Student: The target is a hemerythrin domain-containing protein from Flavobacterium.

Target sequence: MSESLPIKRAKELQSITVHHHNGLLLSRKIRIGFNKKIEPKRIKKYVDWYYENQIVPHLQLEEELLFPILGNQNELIKRALTDHRRLRRLFKKSEQIEKTLVQIEEEIESHIRFEEHTLYAEIQKFASVEQLTEIEEAHSKMAFIENEEDQFWN

Starting binder: MSEAERLLERTVKGIKKLAKELGLEIPSEELEEMAEYAKKLVKEYLKLGFDEEEIIELALFFSFLPFGYSVNEEVEEQIKKIVQ

Predicted starting complex, target first:
Amino acid sequence: MSESLPIKRAKELQSITVHHHNGLLLSRKIRIGFNKKIEPKRIKKYVDWYYENQIVPHLQLEEELLFPILGNQNELIKRALTDHRRLRRLFKKSEQIEKTLVQIEEEIESHIRFEEHTLYAEIQKFASVEQLTEIEEAHSKMAFIENEEDQFWN
Amino acid sequence: MSEAERLLERTVKGIKKLAKELGLEIPSEELEEMAEYAKKLVKEYLKLGFDEEEIIELALFFSFLPFGYSVNEEVEEQIKKIVQ
């Protein structure tokens, strides 16, 4: 009997996939930087830009518009909020840069997969049309514009 | 056959194999849309300089999400097998 079949994702939540896609690309860019032996401080400079311009707004959108759909007592939301606090702490570290980059690379990928695997499917079950519309409108104001200053992965 | 054409072919075959291994009965029109989306991803990843295995892994991962198929642990395991 087939039990783990994926569910259809609401159109309004599919637009957030761009942020998750770019977050997984960040993980790969860090890995490529290590493989090319790029100076960790160069990698960290890009990661700092990515945090301020992409991660902070994305985490805030999720915390303000998505997570309340299930509420703070939901175990998946508790995990997601714990992950968000951990990620913010890692991105803000300016010490042990190489170790921190390895942790960011691994933990952002793990967190994105948790959200894509489990959390968004659950949120979708309870989201109202009005909530989904609000999410789509908020997300439409966010655009990914790649930093062209130092693309060390190229 | 160029590197890009080979990667595109591997990725399209990977989508079909993944759907089969997961027991998904995906309409042929939807499979075609997934394949076209995956081709766009492969081209993007090539421009970013990713290696072949990472390109295929990410293209398989993200070709299912816009069509509403979540990626769980079983899906990820199958993706790894297809990439190897």

Every structure and outcome here is a computed prediction, with no binding measurements behind it.

What does N72P do to the binder?

Tutor: Asn72, in a binder loop, hydrogen-bonds to the backbone of the target's Ser4. The substitution is predicted to be tolerated, with no clear gain, so the starting design remains the template for the next mutant. Proline only grazes the target's Pro6 and His117, which suggests the hydrogen bond is dispensable.

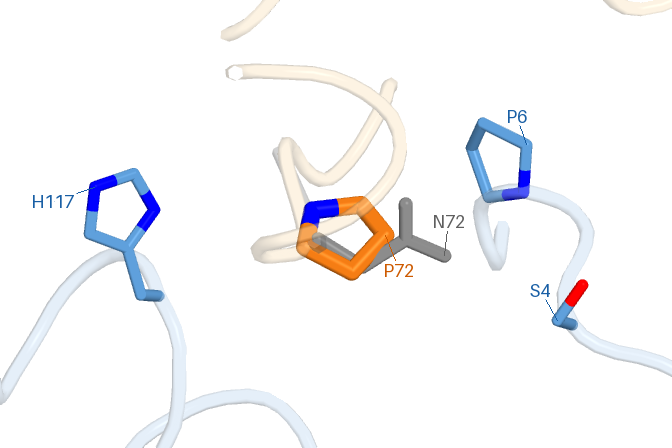
N72P near target Ser4, Pro6 and His117, with the old binder overlaid on the new pose, the old side chain gray, the new one orange and target residues blue. Dashes in these pictures mark polar contacts in a single prediction; the text goes by what most predictions agree on, which may be fewer bonds.

Student: What about F62L, in the binder's third helix?

Tutor: Phe62 rests against the target's Thr17, His20, His21 and Leu24. The mutant is predicted to bind more weakly and is dropped. Its placement is too uncertain to read contacts from, but leucine may be too small to cover this helical patch.

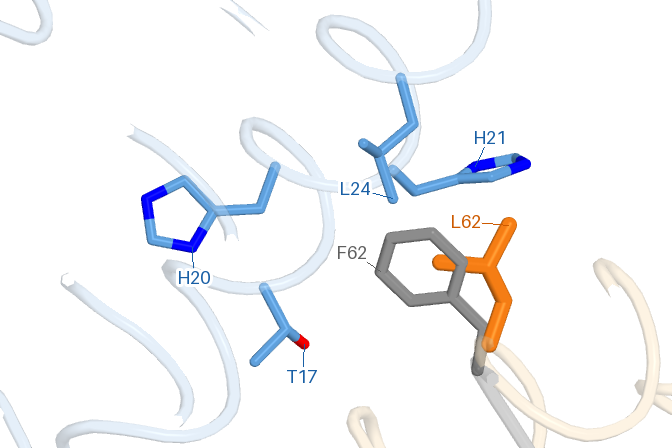
F62L with target Thr17, His20, His21 and Leu24.

Student: And L65H, a turn further along?

Tutor: Leu65 lies against the target's Thr17 and Glu116. Predicted affinity is about unchanged, so the template stands. Histidine keeps touching Glu116 and hydrogen-bonds to it, perhaps making up for the lost Thr17 contact.

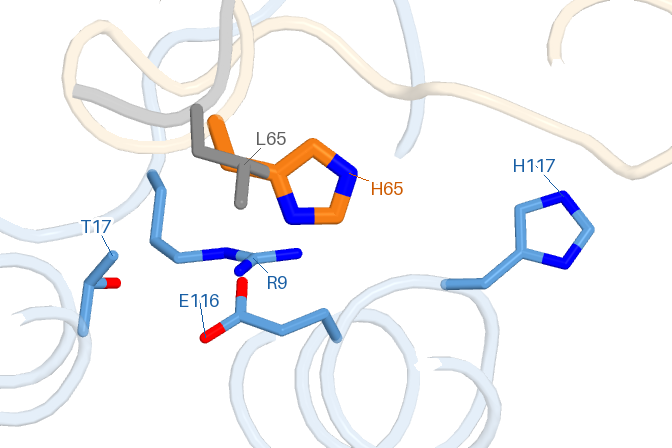
L65H with target Arg9, Thr17, Glu116 and His117.

Student: How do F67L and E76D fare together?

Tutor: The backbone of binder loop residue Phe67 hydrogen-bonds to the target's Lys8. Glu76, in the fourth helix, forms a salt bridge with target Arg113 and a hydrogen bond with His117. The pair is predicted to be advantageous and becomes the template. Leu67 hardly reaches Lys8, while Asp76 keeps both polar interactions. A shorter acid may make them with less flexibility to give up, though either substitution could be responsible.

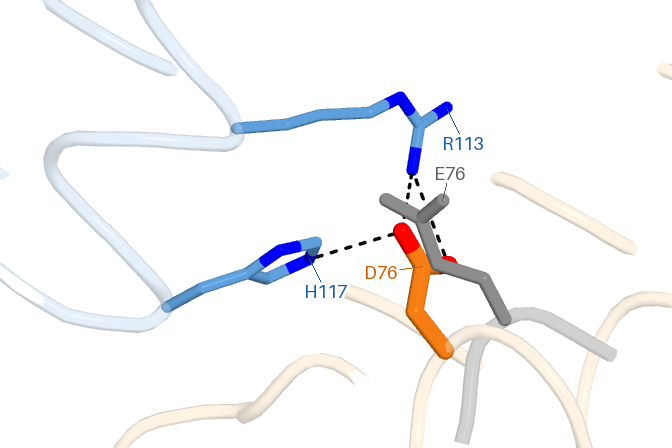
E76D with target Arg113 and His117.

Student: What happens with E54F plus F62L?

Tutor: Glu54, in the binder's third helix, pairs with the target's Arg28 and Arg31, and Phe62 now sits on target His21 and Leu24. This mutant scores below the template and is set aside. Phe54 leans on target Leu25 and Arg28 but cannot form salt bridges, and Leu62 retains only His21. Both losses could matter, and F62L is already unfavorable alone.

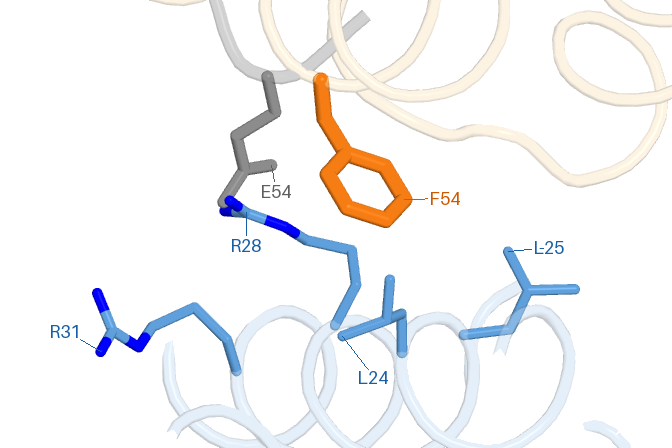
E54F with target Leu24, Leu25, Arg28 and Arg31.

Student: What if that position gets E54D?

Tutor: Starting from the same glutamate and its arginine partners, this mutant is predicted to bind more tightly and is carried forward. Asp54 preserves the salt bridges to target Arg28 and Arg31. Its partners are unchanged, so the contacts don't explain the gain, though the shorter side chain may hold its charge more steadily.

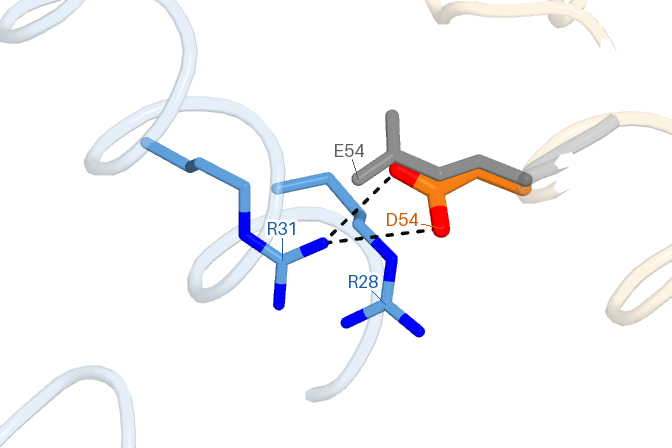
E54D with target Arg28 and Arg31.

Student: What does N72S do?

Tutor: In this template, the binder's Asn72 hydrogen-bonds to the backbone of target Glu3. Serine is predicted to be tolerated, without earning a place in the template. It loses that bond and just brushes target His117, again suggesting that the bond contributes little.

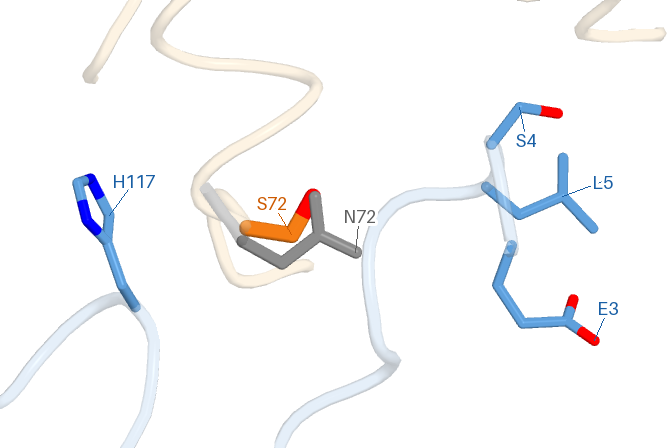
N72S with target Glu3, Ser4, Leu5 and His117.

Student: And G23V with P66Y?

Tutor: Neither Gly23, in a binder loop, nor Pro66, in the third helix, has a lasting contact with the target. Predicted affinity is higher, and both substitutions are kept. Val23 skims target Leu5, while the backbones of Tyr66 and its neighbor Leu65 hydrogen-bond to target Gln14. Removing proline frees a backbone NH and may let the helix end settle differently, but the valine's share can't be separated out.

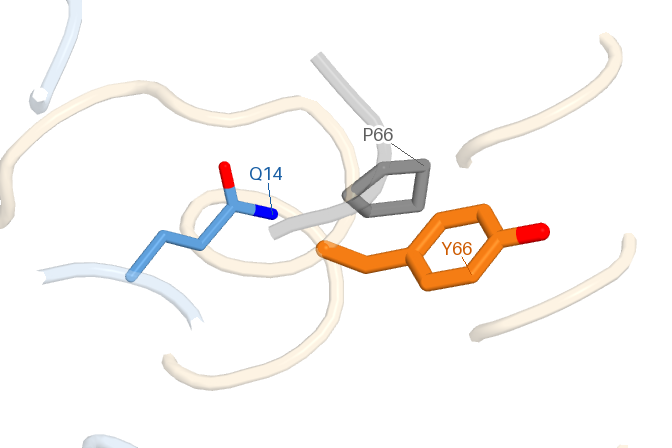
P66Y with target Gln14.

Student: How about L58E and E73H?

Tutor: The binder's Leu58, in the third helix, touches target Leu24, and Glu73, in the fourth, touches target His117. The combination is predicted to be damaging and is discarded. His73 stays on His117. Glu58 trades its hydrophobic contact for a salt bridge to target Arg113, close to the like-charged Glu109, while the binder's Glu57 and Asp76 lose their bridges to that arginine. The new acid may simply displace useful partners, although His73 could also contribute.

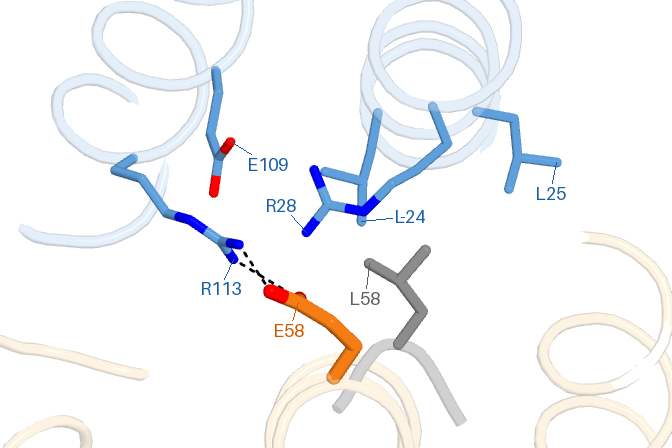
L58E with target Leu24, Leu25, Arg28, Glu109 and Arg113.

Student: What about L48Y, in the binder's second helix?

Tutor: Leu48 nestles against the target's Trp153. The tyrosine mutant is predicted to bind worse, so leucine stays. Tyr48 touches the same tryptophan, and the contacts give no clear reason. A bulkier, more rigid side chain may fit less comfortably.

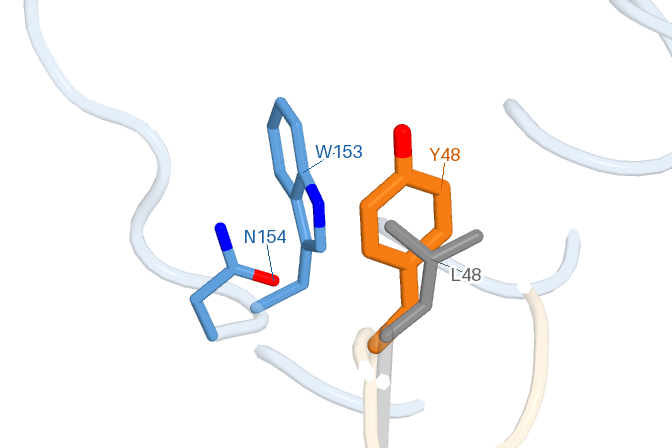
L48Y with target Trp153 and Asn154.

Student: What comes of E73Q with V75T?

Tutor: Both are in the binder's fourth helix, with Glu73 against target His117 and Val75 against target Pro6. Predicted affinity is lower, and the template is unchanged. Gln73 and Thr75 each keep only a glancing contact with those partners, and the binder's Phe64 also leaves Pro6. A polar hydroxyl may suit the proline ring less well than valine's methyl group, but neither substitution is isolated.

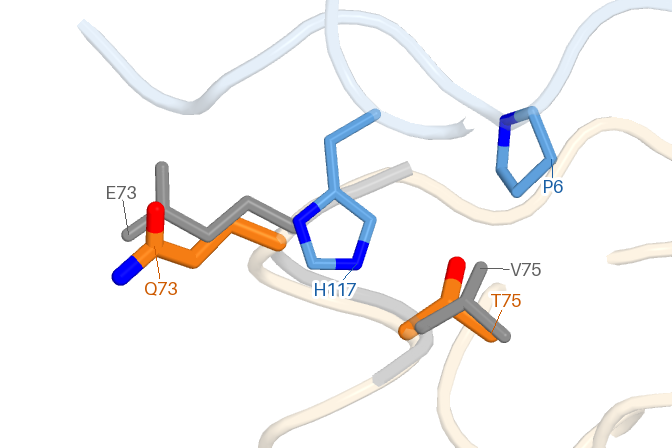
E73Q and V75T with target Pro6 and His117.

Student: What does N72P do on the present template?

Tutor: Here the binder's Asn72 only skirts the target's Ser4, Leu5, Pro6 and His117. The mutant scores above the template and replaces it. Pro72 lies along the target's Glu3, Ser4, Leu5 and Pro6. The same substitution is neutral in the starting design, so the intervening changes may have positioned the loop where a rigid ring can meet this stretch.

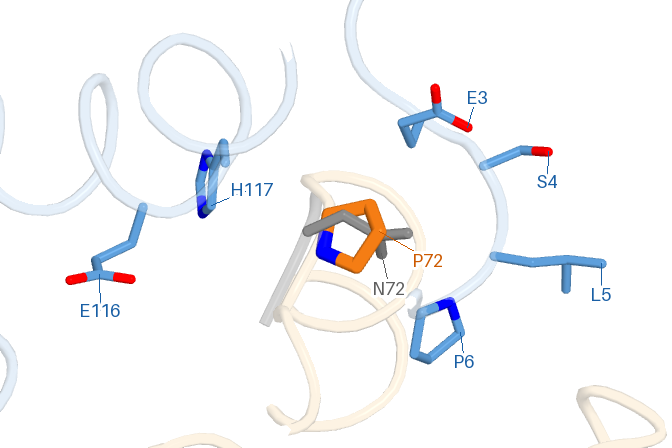
N72P with target Glu3, Ser4, Leu5, Pro6, Glu116 and His117.

Student: And L24F in the binder?

Tutor: This loop leucine contacts target Pro6. The mutant is predicted to bind about equally well and is not adopted. Phe24 also rests on Pro6, and nearby binder residues gain some contacts while others are lost. Either hydrophobic side chain seems adequate.

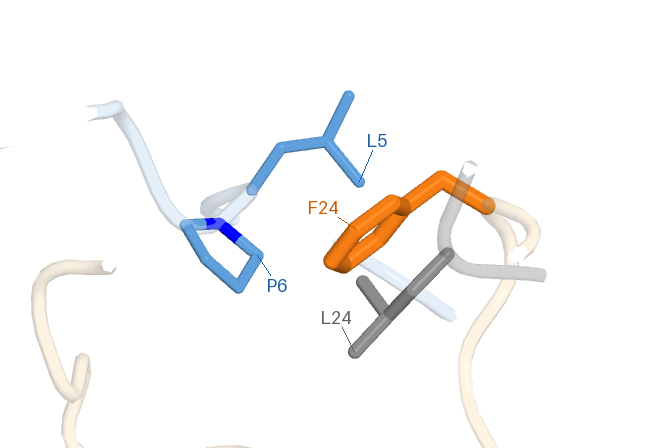
L24F with target Leu5 and Pro6.

Student: What about D54E together with S70A?

Tutor: The binder's Asp54 forms a salt bridge with target Arg28. Ser70, in a loop, hydrogen-bonds to the backbone of target Ile7 through both its own backbone and its side chain. This mutant is predicted to bind far more weakly and is rejected. Glu54 bridges to target Arg28 and Arg31, but Ala70 keeps only the backbone bond, and the binder's Pro72 slips off target Leu5 and Pro6. The hydroxyl probably helps anchor the loop. However, D54E also undoes a favorable substitution, so serine's loss can't take all the blame.

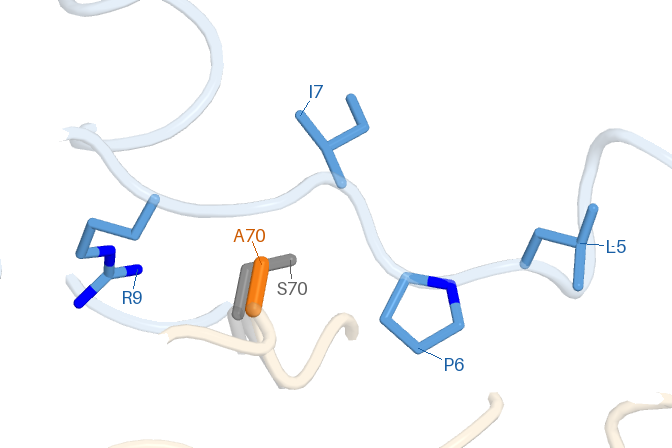
S70A with target Leu5, Pro6, Ile7 and Arg9.

Student: How does F50M fare?

Tutor: Phe50, in the loop after the binder's second helix, covers the target's Leu25, Arg28 and Ile32. Methionine is predicted to be advantageous and joins the template. Met50 touches only Arg28, but the binder's Leu48 now reaches target Lys29, Ile32 and Trp153. The slimmer, flexible side chain may leave its neighbor room to settle in.

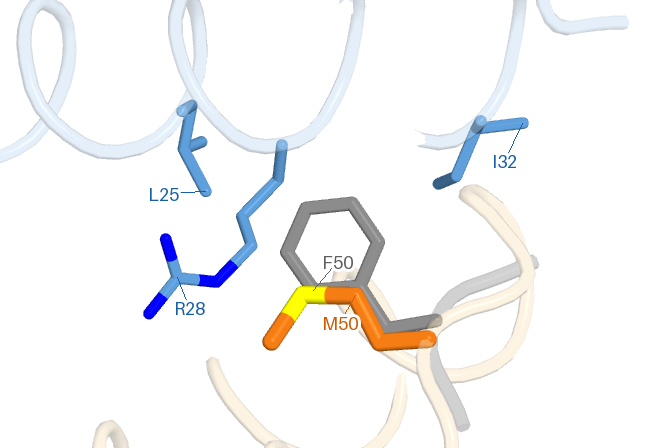
F50M with target Leu25, Arg28 and Ile32.

Student: And E44Q with Y45E, in the second helix?

Tutor: The binder's Glu44 lightly touches target His21 and Leu25, while Tyr45 lies against both and hydrogen-bonds to His21. The mutant is predicted to bind better and becomes the template. Gln44 remains peripheral, and Glu45 keeps the His21 bond. Along the same helix, Tyr37 now meets target Val18, Leu41 meets His21 and Leu48 meets Leu25. Losing the large ring may let the helix sit closer, though the gain belongs to the pair.

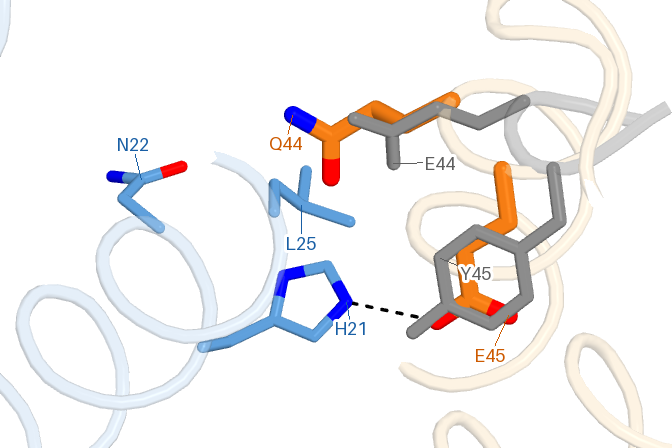
E44Q and Y45E with target His21, Asn22 and Leu25.

Student: What do A59S and D76E do?

Tutor: The binder's Ala59, in the third helix, makes no consistent target contact, while Asp76 pairs with target Arg113 and hydrogen-bonds to His117. The mutant scores below the template and is not kept. Ser59 also stays clear of the target, and Glu76 holds the salt bridge but loses the hydrogen bond. This fits a preference for aspartate, although glutamate makes that bond in the starting design, and serine could be unsettling the binder's helix.

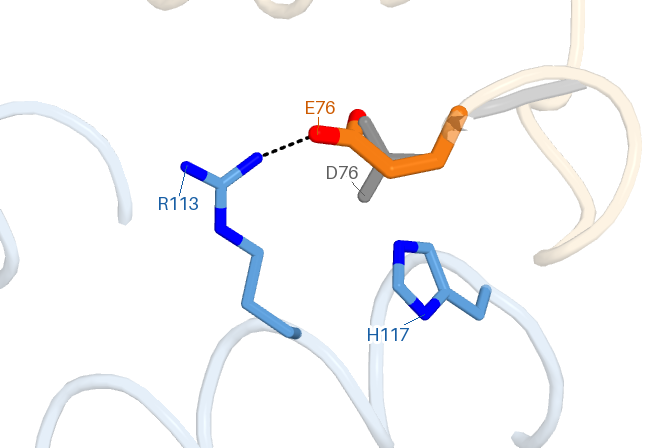
D76E with target Arg113 and His117.

Student: What about E45Q with L65A?

Tutor: The binder's Glu45 lies against target His21 and hydrogen-bonds to it, and Leu65 sits against target Arg9 and Glu116. Predicted affinity is much lower, so the template stands. Gln45 keeps the hydrogen bond but not the packing. Ala65 offers just a backbone bond to Arg9, and in the following binder loop Ser70 loses its side-chain bond to target Ile7. Since histidine is tolerated at 65, that site may need bulk to support the loop, but losing the charge at 45 could matter too.

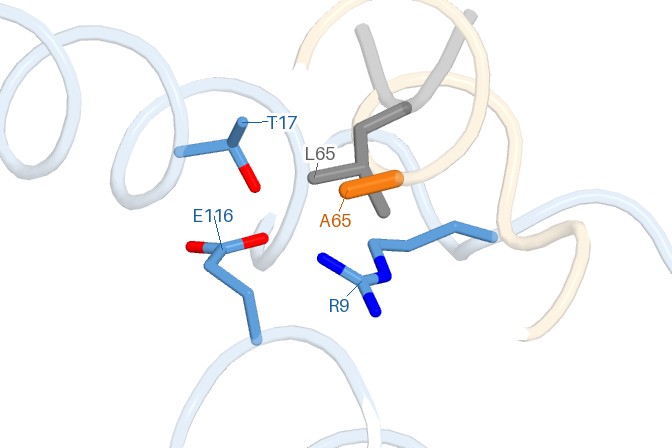
L65A with target Arg9, Thr17 and Glu116.

Student: Which design comes out best overall?

Tutor: The template carrying G23V, E44Q, Y45E, F50M, E54D, P66Y, F67L, N72P and E76D. It is predicted to bind far better than the starting design, and its modelled interface is confident.

Final binder: MSEAERLLERTVKGIKKLAKELVLEIPSEELEEMAEYAKKLVKQELKLGMDEEDIIELALFFSFLYLGYSVPEEVDEQIKKIVQ

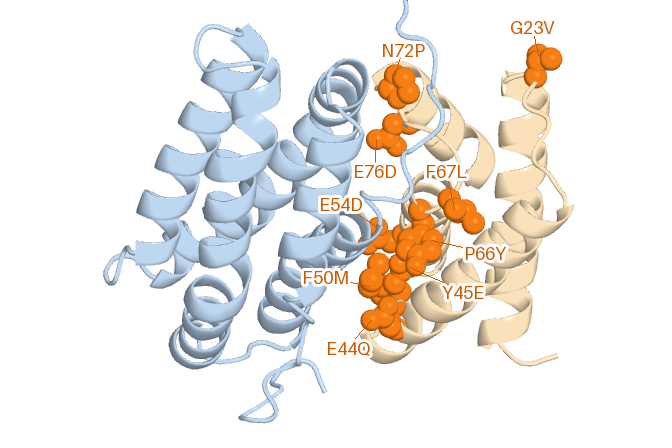
The final complex, with the target pale blue, the binder pale orange and side chains that differ from the start as orange spheres.

Student: So what does this target want from a binder?

Tutor: The predictions favor hydrophobic cover for the target helix running through His20, His21, Leu24, Leu25 and Arg28. The binder supplies it with an aromatic ring at 62, leucines at 48 and 58, and a flexible methionine at 50, while Glu45 hydrogen-bonds to target His21.

They also favor acids facing the target's arginines, with binder Asp54 at Arg28, and Glu57 and Asp76 at Arg113. Aspartate's advantage is shown on its own only at 54. Along the target's N-terminal stretch, they favor a binder loop that bonds backbone to backbone, Gly68 with Arg9 and Ser70 with Ile7. That loop appears to be supported by the serine hydroxyl, a sizable side chain at 65 and proline at 72.

The clearest things to avoid in the binder are leucine at 62 and tyrosine at 48. On the weaker evidence of paired substitutions, the predictions also argue against alanine at 65 or 70, an acid at 58, phenylalanine at 54 and a polar side chain at 75.